# Mutating a nanobody against a Kushneria glutaredoxin

Target, glutaredoxin from Kushneria (possibly one domain of the protein): MQDNMDQVVRTPQEQADVDQQCRNLALYEYESCPFCRRVLHEIERLSLNIELRNTREDPTAREELREGGGRTTVPCLRITQETGGAHWMYESADIAAWLRQQFG

Starting nanobody: QVQLVESGGGLVQPGGSLRLSCAASGFTSSTYTEGWFRQDPGKEREFVAALRRFLGTAAYADSVKGRFTISRDNAKNTLYLQMNNPKPEDTAVYYCARKPRLVLRTNAEEWDYWGQGTQVTVSS

Folding the sequences together gives this model.
Amino acid sequence: MQDNMDQVVRTPQEQADVDQQCRNLALYEYESCPFCRRVLHEIERLSLNIELRNTREDPTAREELREGGGRTTVPCLRITQETGGAHWMYESADIAAWLRQQFG
Amino acid sequence: QVQLVESGGGLVQPGGSLRLSCAASGFTSSTYTEGWFRQDPGKEREFVAALRRFLGTAAYADSVKGRFTISRDNAKNTLYLQMNNPKPEDTAVYYCARKPRLVLRTNAEEWDYWGQGTQVTVSS
Repeated sequence: MQDNMDQVVRTPQEQADVDQQCRNLALYEYESCPFCRRVLHEIERLSLNIELRNTREDPTAREELREGGGRTTVPCLRITQETGGAHWMYESADIAAWLRQQFG
Repeated sequence: QVQLVESGGGLVQPGGSLRLSCAASGFTSSTYTEGWFRQDPGKEREFVAALRRFLGTAAYADSVKGRFTISRDNAKNTLYLQMNNPKPEDTAVYYCARKPRLVLRTNAEEWDYWGQGTQVTVSS
């Protein structure tokens, strides 16, 4: 029975396909940030294997965010494009909605 | 360097209760799922329960649903399994486990880190 609060379950093949798509994604975050937890909640609900880059524990992650995205605010989803560049998406509500549309 | 250590196993009577603990140390990633498995001699490890990291909801094997409760204490980095109304069929070695992914899978082969196990025996 459907329940949007429960974690999405996929067949092994479907999950492998999603995992491959997620290799292009990384979330810059730290756990105690309430806006980050909103996105982390969606990542878990959607069963997404997205790399997490902790900007409080890893200075490299924070510098990557500053240089690539232009700000050190979190959450930020980095979307690496086939052409070699990256799109840096800020705002937790936008990130959650994007993830839901792509993988929901 | 990473470690999971179970405790709290022992003998319990049917209809009683027992609480298992699993202390985690050395883990730094926030990307994980944690849970409990159990194993009878000569059989493969069987999924018992898992706790979803950010959703906060639990998944249970049908055989324990309504009787066992998984929970955690974040300050102590400790996972619990409360075993209420245990039955002789619940006799097994119980293992806590972690996988470094948020995707929930109940196959033991999908889990990377394991404790040493703690014996639970439910008398008949």

The site centers on the helical target residues R37, L40, H41, I43, E44 and R45, with Q7, E31, S47, N49 and L52 nearby. The nanobody reaches it with all three binding loops: CDR1 (S30, T31), CDR2 (R52 to L55) and CDR3 (R101 to V103). Numbering is sequential along each chain and follows no antibody scheme.

All structures and binding effects here are computed, not measured. Each mutant alters the nanobody and is compared with the baseline, the best design so far.

## L102Q

In CDR3, L102 packs against target I43 and E44. Can a polar residue of similar size replace it?

Result: The mutant falls far behind in the prediction, with no reliable pose. Glutamine's amide is probably a poor partner for the hydrocarbon of I43.

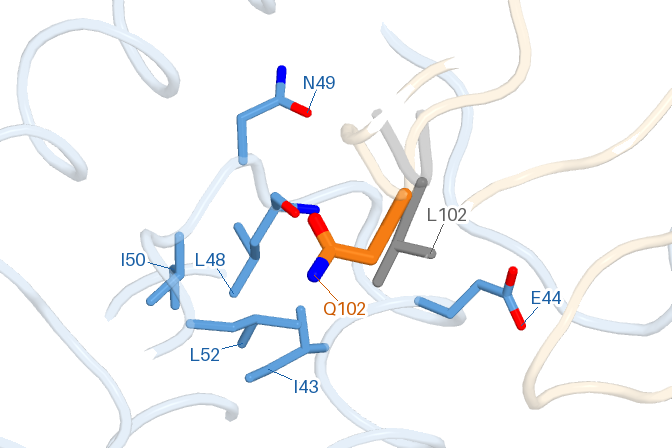
L102Q near target I43 and E44, with the old side chain gray, the new one orange and target residues blue. Dashes in these pictures mark polar contacts in a single prediction; the text goes by what most predictions agree on, which may be fewer bonds.

## R52D/R53W/R105G

In CDR2, R52 hydrogen-bonds to target Q7, while R53 forms a salt bridge with target E31 and a backbone hydrogen bond to E44. R105 in CDR3 only grazes target Q15. What happens without these three arginines?

Result: Computed binding drops sharply, and the model cannot place the binder confidently. Losing positive charge near acidic target residues is a plausible cause, though the mutations cannot be separated.

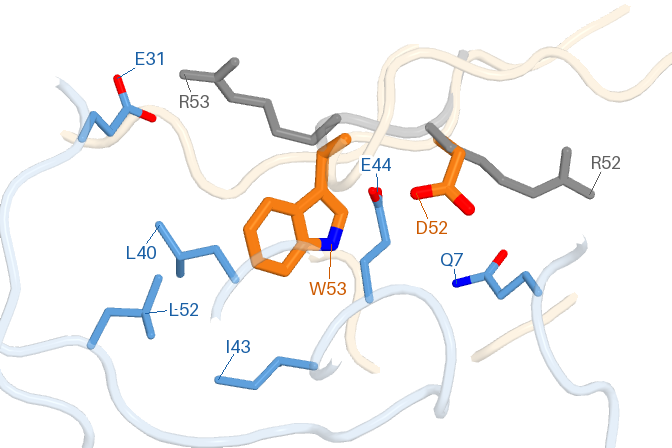
R52D/R53W overlaid on the baseline pose, near target Q7, E31 and E44.

## L55K

L55 in CDR2 lies against target Q7, H41, E44 and R45, and its backbone hydrogen-bonds to E44. Does lysine suit these mixed charges?

Result: It ranks worse and has no dependable pose. Leucine probably covers the nonpolar parts of these side chains, where lysine would bring a partly buried charge close to R45.

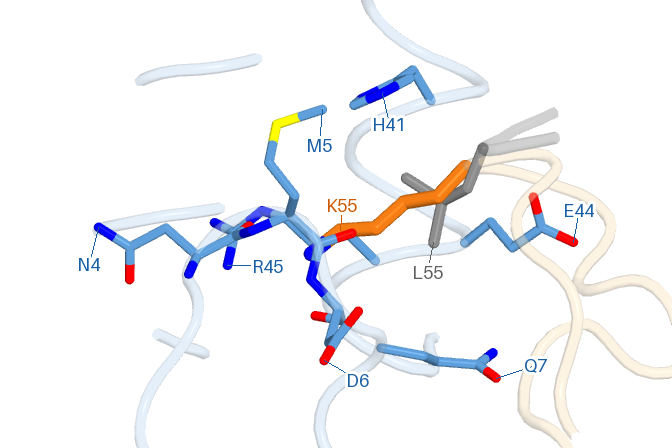
L55K overlaid on the baseline pose, near target Q7, H41, E44 and R45.

## F54G/L55K/R105S

F54 in CDR2 rests on target R37, L40 and E44, beside L55 on the same helix. R105 hardly reaches the target. How does this combination fare?

Result: It is predicted to bind far more weakly, in no clear orientation. The loss exceeds that of L55K alone, plausibly because glycine removes the ring covering L40, although R105S may contribute.

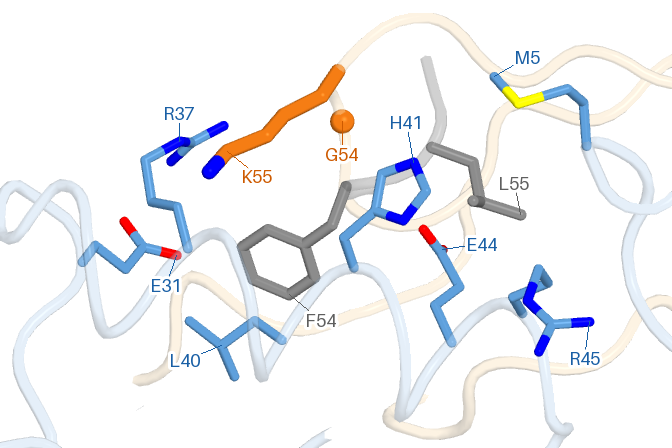
F54G/L55K overlaid on the baseline pose, near target R37, L40, H41 and E44.

## R52K/L55G

Both R52 and L55 touch target Q7, and L55 also covers H41, E44 and R45. What follows from changing the first to lysine and removing the second's side chain?

Result: The mutant ranks much worse, and its placement is uncertain. Lost leucine packing could explain this, as could lysine's more limited hydrogen bonding.

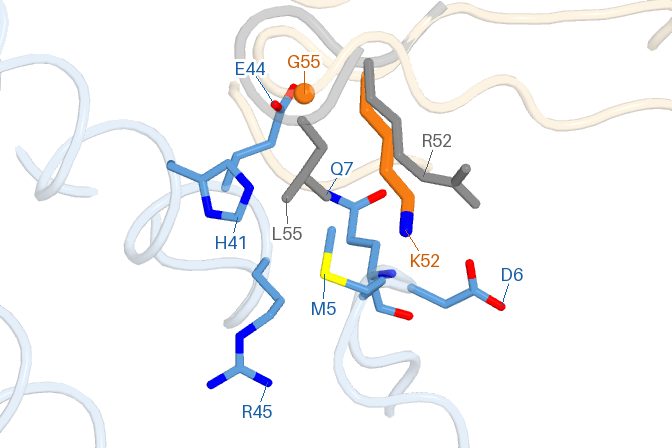
R52K/L55G overlaid on the baseline pose, near target Q7, H41 and E44.

## R101H/L102F/V103Q

In CDR3, R101 touches target N49, L102 touches I43 and E44, and V103 touches S47 and N49. What does replacing all three do?

Result: Computed binding goes up, and this mutant becomes the baseline. The pose shifts. H101 still meets target N49, while F102 keeps I43 and E44 and adds backbone hydrogen bonds to Q7 and N49. Q103 packs against target Q15 and hydrogen-bonds to N49. The new bonds may anchor the loop, but no single mutation can be credited.

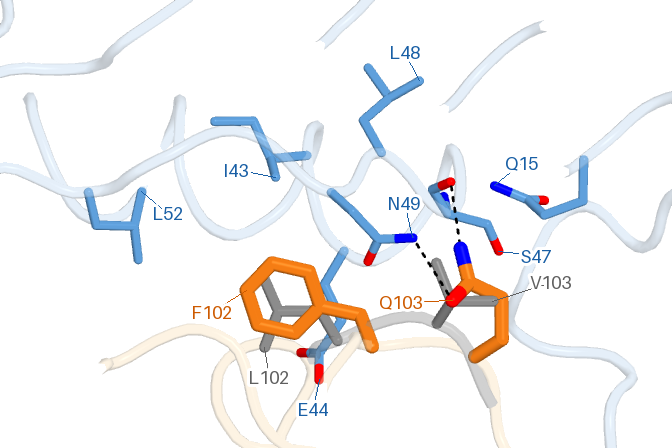
L102F/V103Q with target Q15, I43, E44 and N49.

## F54E/Q103L/L104S

F54 now contacts target E31, L40, E44 and L52. In CDR3, Q103 meets target Q15 and N49, and L104 meets Q2. Can their polar and nonpolar roles be reversed?

Result: The mutant comes out far behind, without a trustworthy pose. Glutamate at 54 may be repelled by target E31 and E44, though the other mutations could also matter.

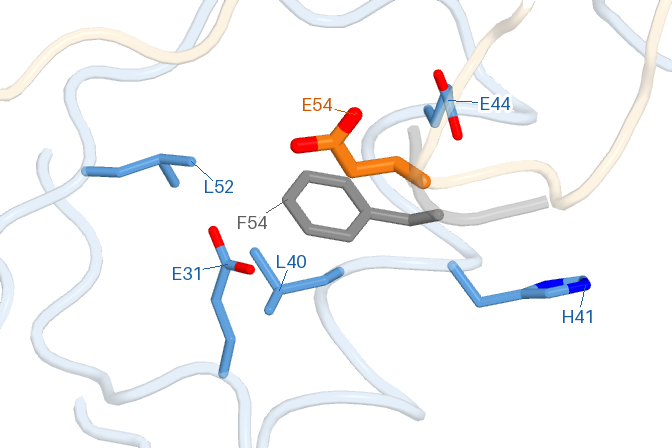
F54E overlaid on the baseline pose, near target E31, L40 and E44.

## R52E

R52 now hydrogen-bonds to target Q7 and the backbone of D3, and forms a salt bridge with D6. What does reversing its charge do?

Result: Computed binding goes down steeply, and no convincing pose emerges. Glutamate cannot donate those hydrogen bonds and probably repels the target's aspartates, which also fits the mutant containing R52D.

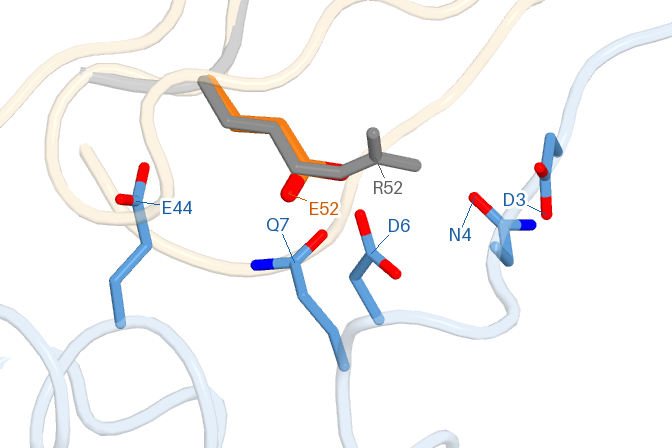
R52E overlaid on the baseline pose, near target D3, D6 and Q7.

## F54L/H101W

F54 covers target L40 and its neighbors, and H101 leans on target N49. Does a smaller residue at 54 go with a larger one at 101?

Result: The pair ranks far worse and cannot be placed reliably. Leucine may cover too little surface, tryptophan may crowd N49, or both.

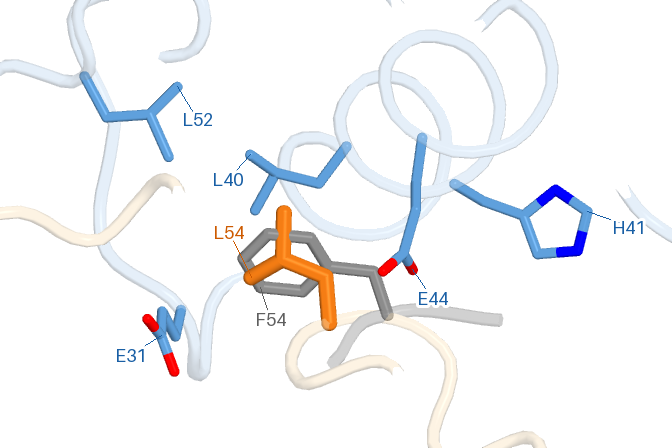
F54L overlaid on the baseline pose, near target E31, L40 and L52.

## L55Y/F102I

L55 contacts target D6, Q7, H41, E44 and R45, while F102 packs against target I43 and E44. What if the aromatic ring moves from 102 to 55?

Result: Predicted binding is much weaker, and the pose shifts. Y55 touches only target M5 and E44, and I102 touches L40, I43 and E44. The backbone hydrogen bonds of binder residues 53, 54, 55 and 102 disappear, as does the bond from R52 to target Q7. New salt bridges (R52 to target E44, R105 to target D19) apparently do not compensate.

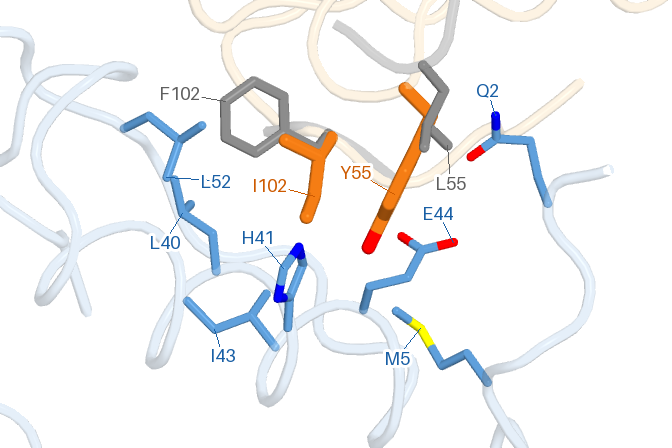
L55Y/F102I near target M5, L40, I43 and E44, with the old binder overlaid on the new pose.

## F54W/T106L

F54 sits on target E31, L40, E44 and L52, and T106 in CDR3 touches target Q2. Is there room for larger side chains?

Result: The ranking is about level, so the baseline stays. W54 trades target L52 for R37 and keeps the backbone bond to E44. L106 has no lasting contact, while binder A59 gains one with target D3. A larger ring seems tolerated at 54.

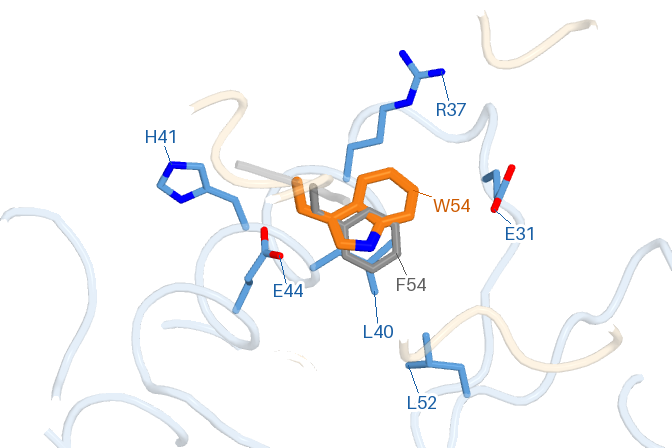
F54W with target E31, R37, L40 and E44.

## F54W/L55I

F54 and L55 both pack against target E44 and bond to it through their backbones. How does tryptophan fare beside isoleucine?

Result: This mutant lands far behind in the prediction, with its pose unresolved. Since the previous mutant tolerated W54, L55I is the likelier cause. Branching next to the backbone may disturb the loop's fit around E44.

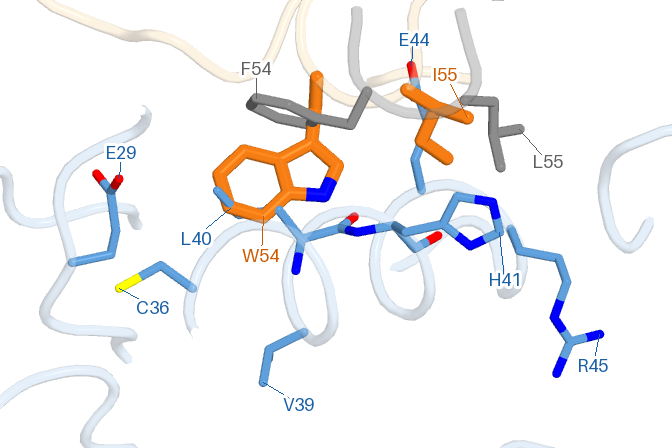
F54W/L55I overlaid on the baseline pose, near target L40, H41, E44 and R45.

## H101Y

H101 packs against target N49. Can tyrosine take over?

Result: It ranks far worse, with no credible pose. Together with the mutant containing H101W, this suggests that large, uncharged rings fit poorly here.

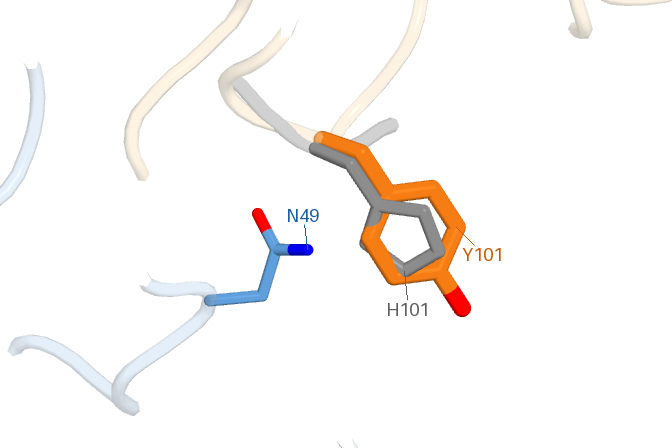
H101Y overlaid on the baseline pose, beside target N49.

## Q103T

Q103 touches target Q15 and hydrogen-bonds to N49. What does a shorter polar residue change?

Result: Computed binding is roughly unchanged, and Q103 stays. T103 makes neither contact and rests on target S47 instead, so glutamine's hydrogen bond appears dispensable.

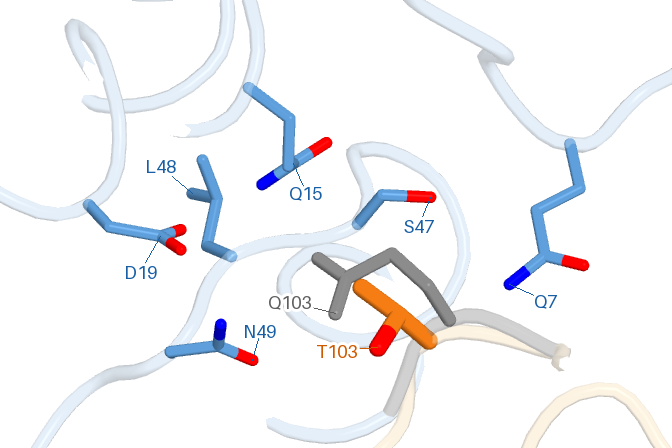
Q103T with target Q15, S47 and N49.

## F54Y/A59V

F54 lies over target E31, L40, E44 and L52, and A59 in CDR2 touches target Q2. What do an added hydroxyl and a bulkier residue at 59 bring?

Result: The mutant comes out ahead in the prediction and becomes the baseline. Y54 keeps target L40 and E44, including the backbone bond, and V59 touches target M1. These contacts do not explain the gain or show which mutation supplies it.

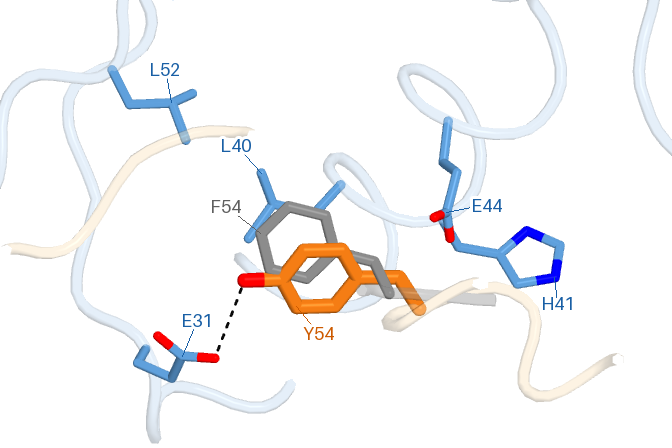
F54Y with target E31, L40, E44 and L52.

## H101K

H101 now both packs against and hydrogen-bonds to target N49. How does a flexible, positively charged side chain compare?

Result: The mutant is predicted to bind far more tightly and is the new baseline. K101 still packs against target N49 and forms a salt bridge with D19. In CDR1, S29 gains packing on target L52 and a hydrogen bond to N54. The salt bridge probably drives the gain. The original R101 lacked it, so geometry seems to matter as well as charge.

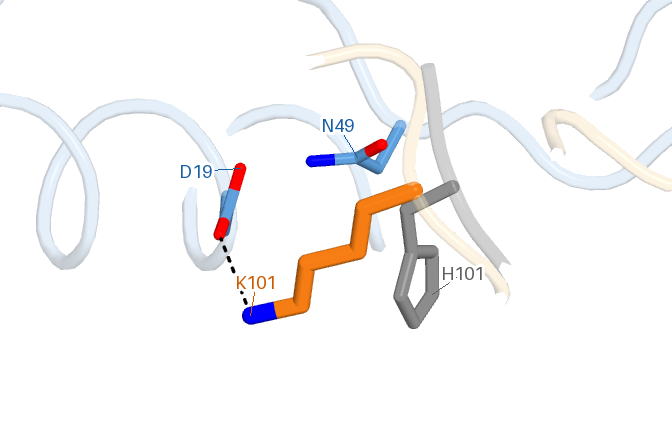
H101K with target D19 and N49.

## F102N

F102 covers target I43 and E44, and its backbone bonds to Q7 and N49. Can asparagine fill this role?

Result: Computed binding falls a long way. N102 keeps the bond to target N49 and adds one to the backbone of L48, but loses the packing and the Q7 bond. Binder S29 also loses its contacts, and Y54 leaves target R37. As with L102Q, an amide seems a poor substitute for nonpolar bulk.

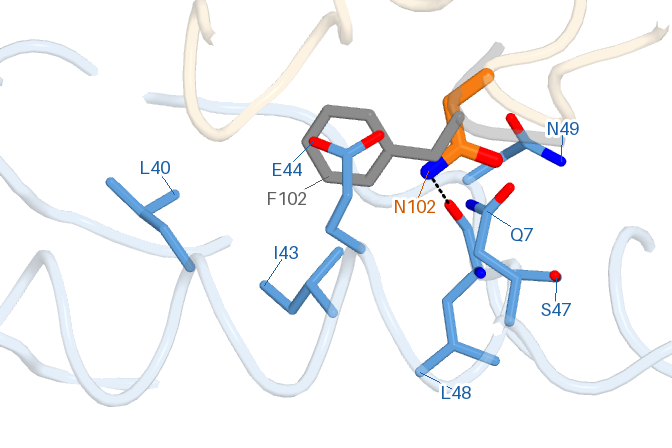
F102N with target Q7, I43, E44, L48 and N49.

## S29Q/T31S/Y54R

In CDR1, S29 and T31 touch target L52, and S29 bonds to N54. Y54 of the binder spans target R37, L40, H41 and E44. How do three polar replacements fare?

Result: The mutant ranks much worse, and no firm pose is found. Arginine may suit target L40 and R37 poorly, but the CDR1 mutations could share the blame.

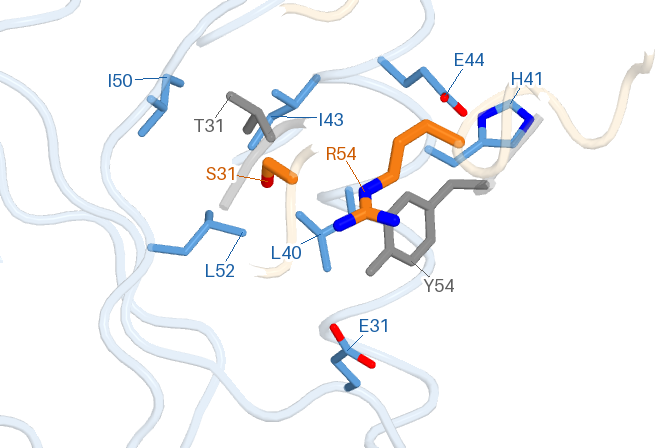
T31S/Y54R overlaid on the baseline pose, near target L40, E44 and L52.

## The final design

The best design carries F54Y/A59V/R101K/L102F/V103Q. It ranks far better than the start, and its interface is predicted with confidence.

Final nanobody: QVQLVESGGGLVQPGGSLRLSCAASGFTSSTYTEGWFRQDPGKEREFVAALRRYLGTAVYADSVKGRFTISRDNAKNTLYLQMNNPKPEDTAVYYCARKPKFQLRTNAEEWDYWGQGTQVTVSS

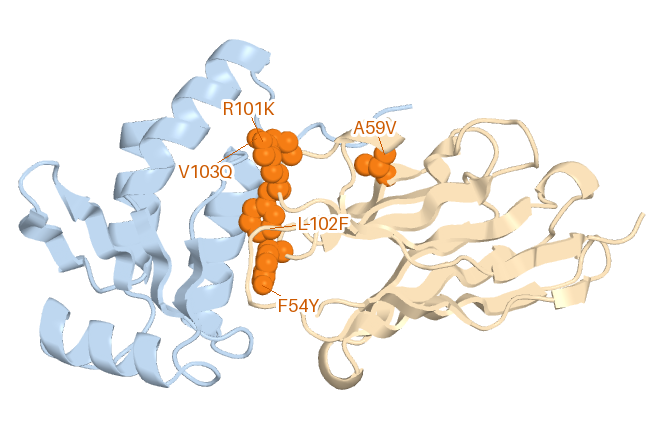
The final complex, with the target pale blue, the binder pale orange and side chains that differ from the start as orange spheres.

## What this target wants

The predictions favor a binder that grips the target helix around E44, with backbone hydrogen bonds from positions 53 to 55 and side chains packed around it. That means an aromatic ring at 54 over target L40, leucine at 55 against H41 and R45, and a large nonpolar residue at 102 over I43. Phenylalanine fills that last role in the best design, with its backbone bonded to target Q7 and N49.

Around this core, they favor well-placed positive charges: lysine at 101 for target D19, and arginine at 52 for the target's N-terminal segment. R53 pairs with target E31, and S29 and T31 cover target L52, though none of these three was mutated alone. Position 103 accepts glutamine or threonine.

The clearest things to avoid, according to the predictions, are negative charge at 52, lysine at 55, tyrosine at 101 and amide side chains at 102. Nonaromatic residues at 54 and other replacements for L55 also look unfavorable, although they were tried only alongside other mutations.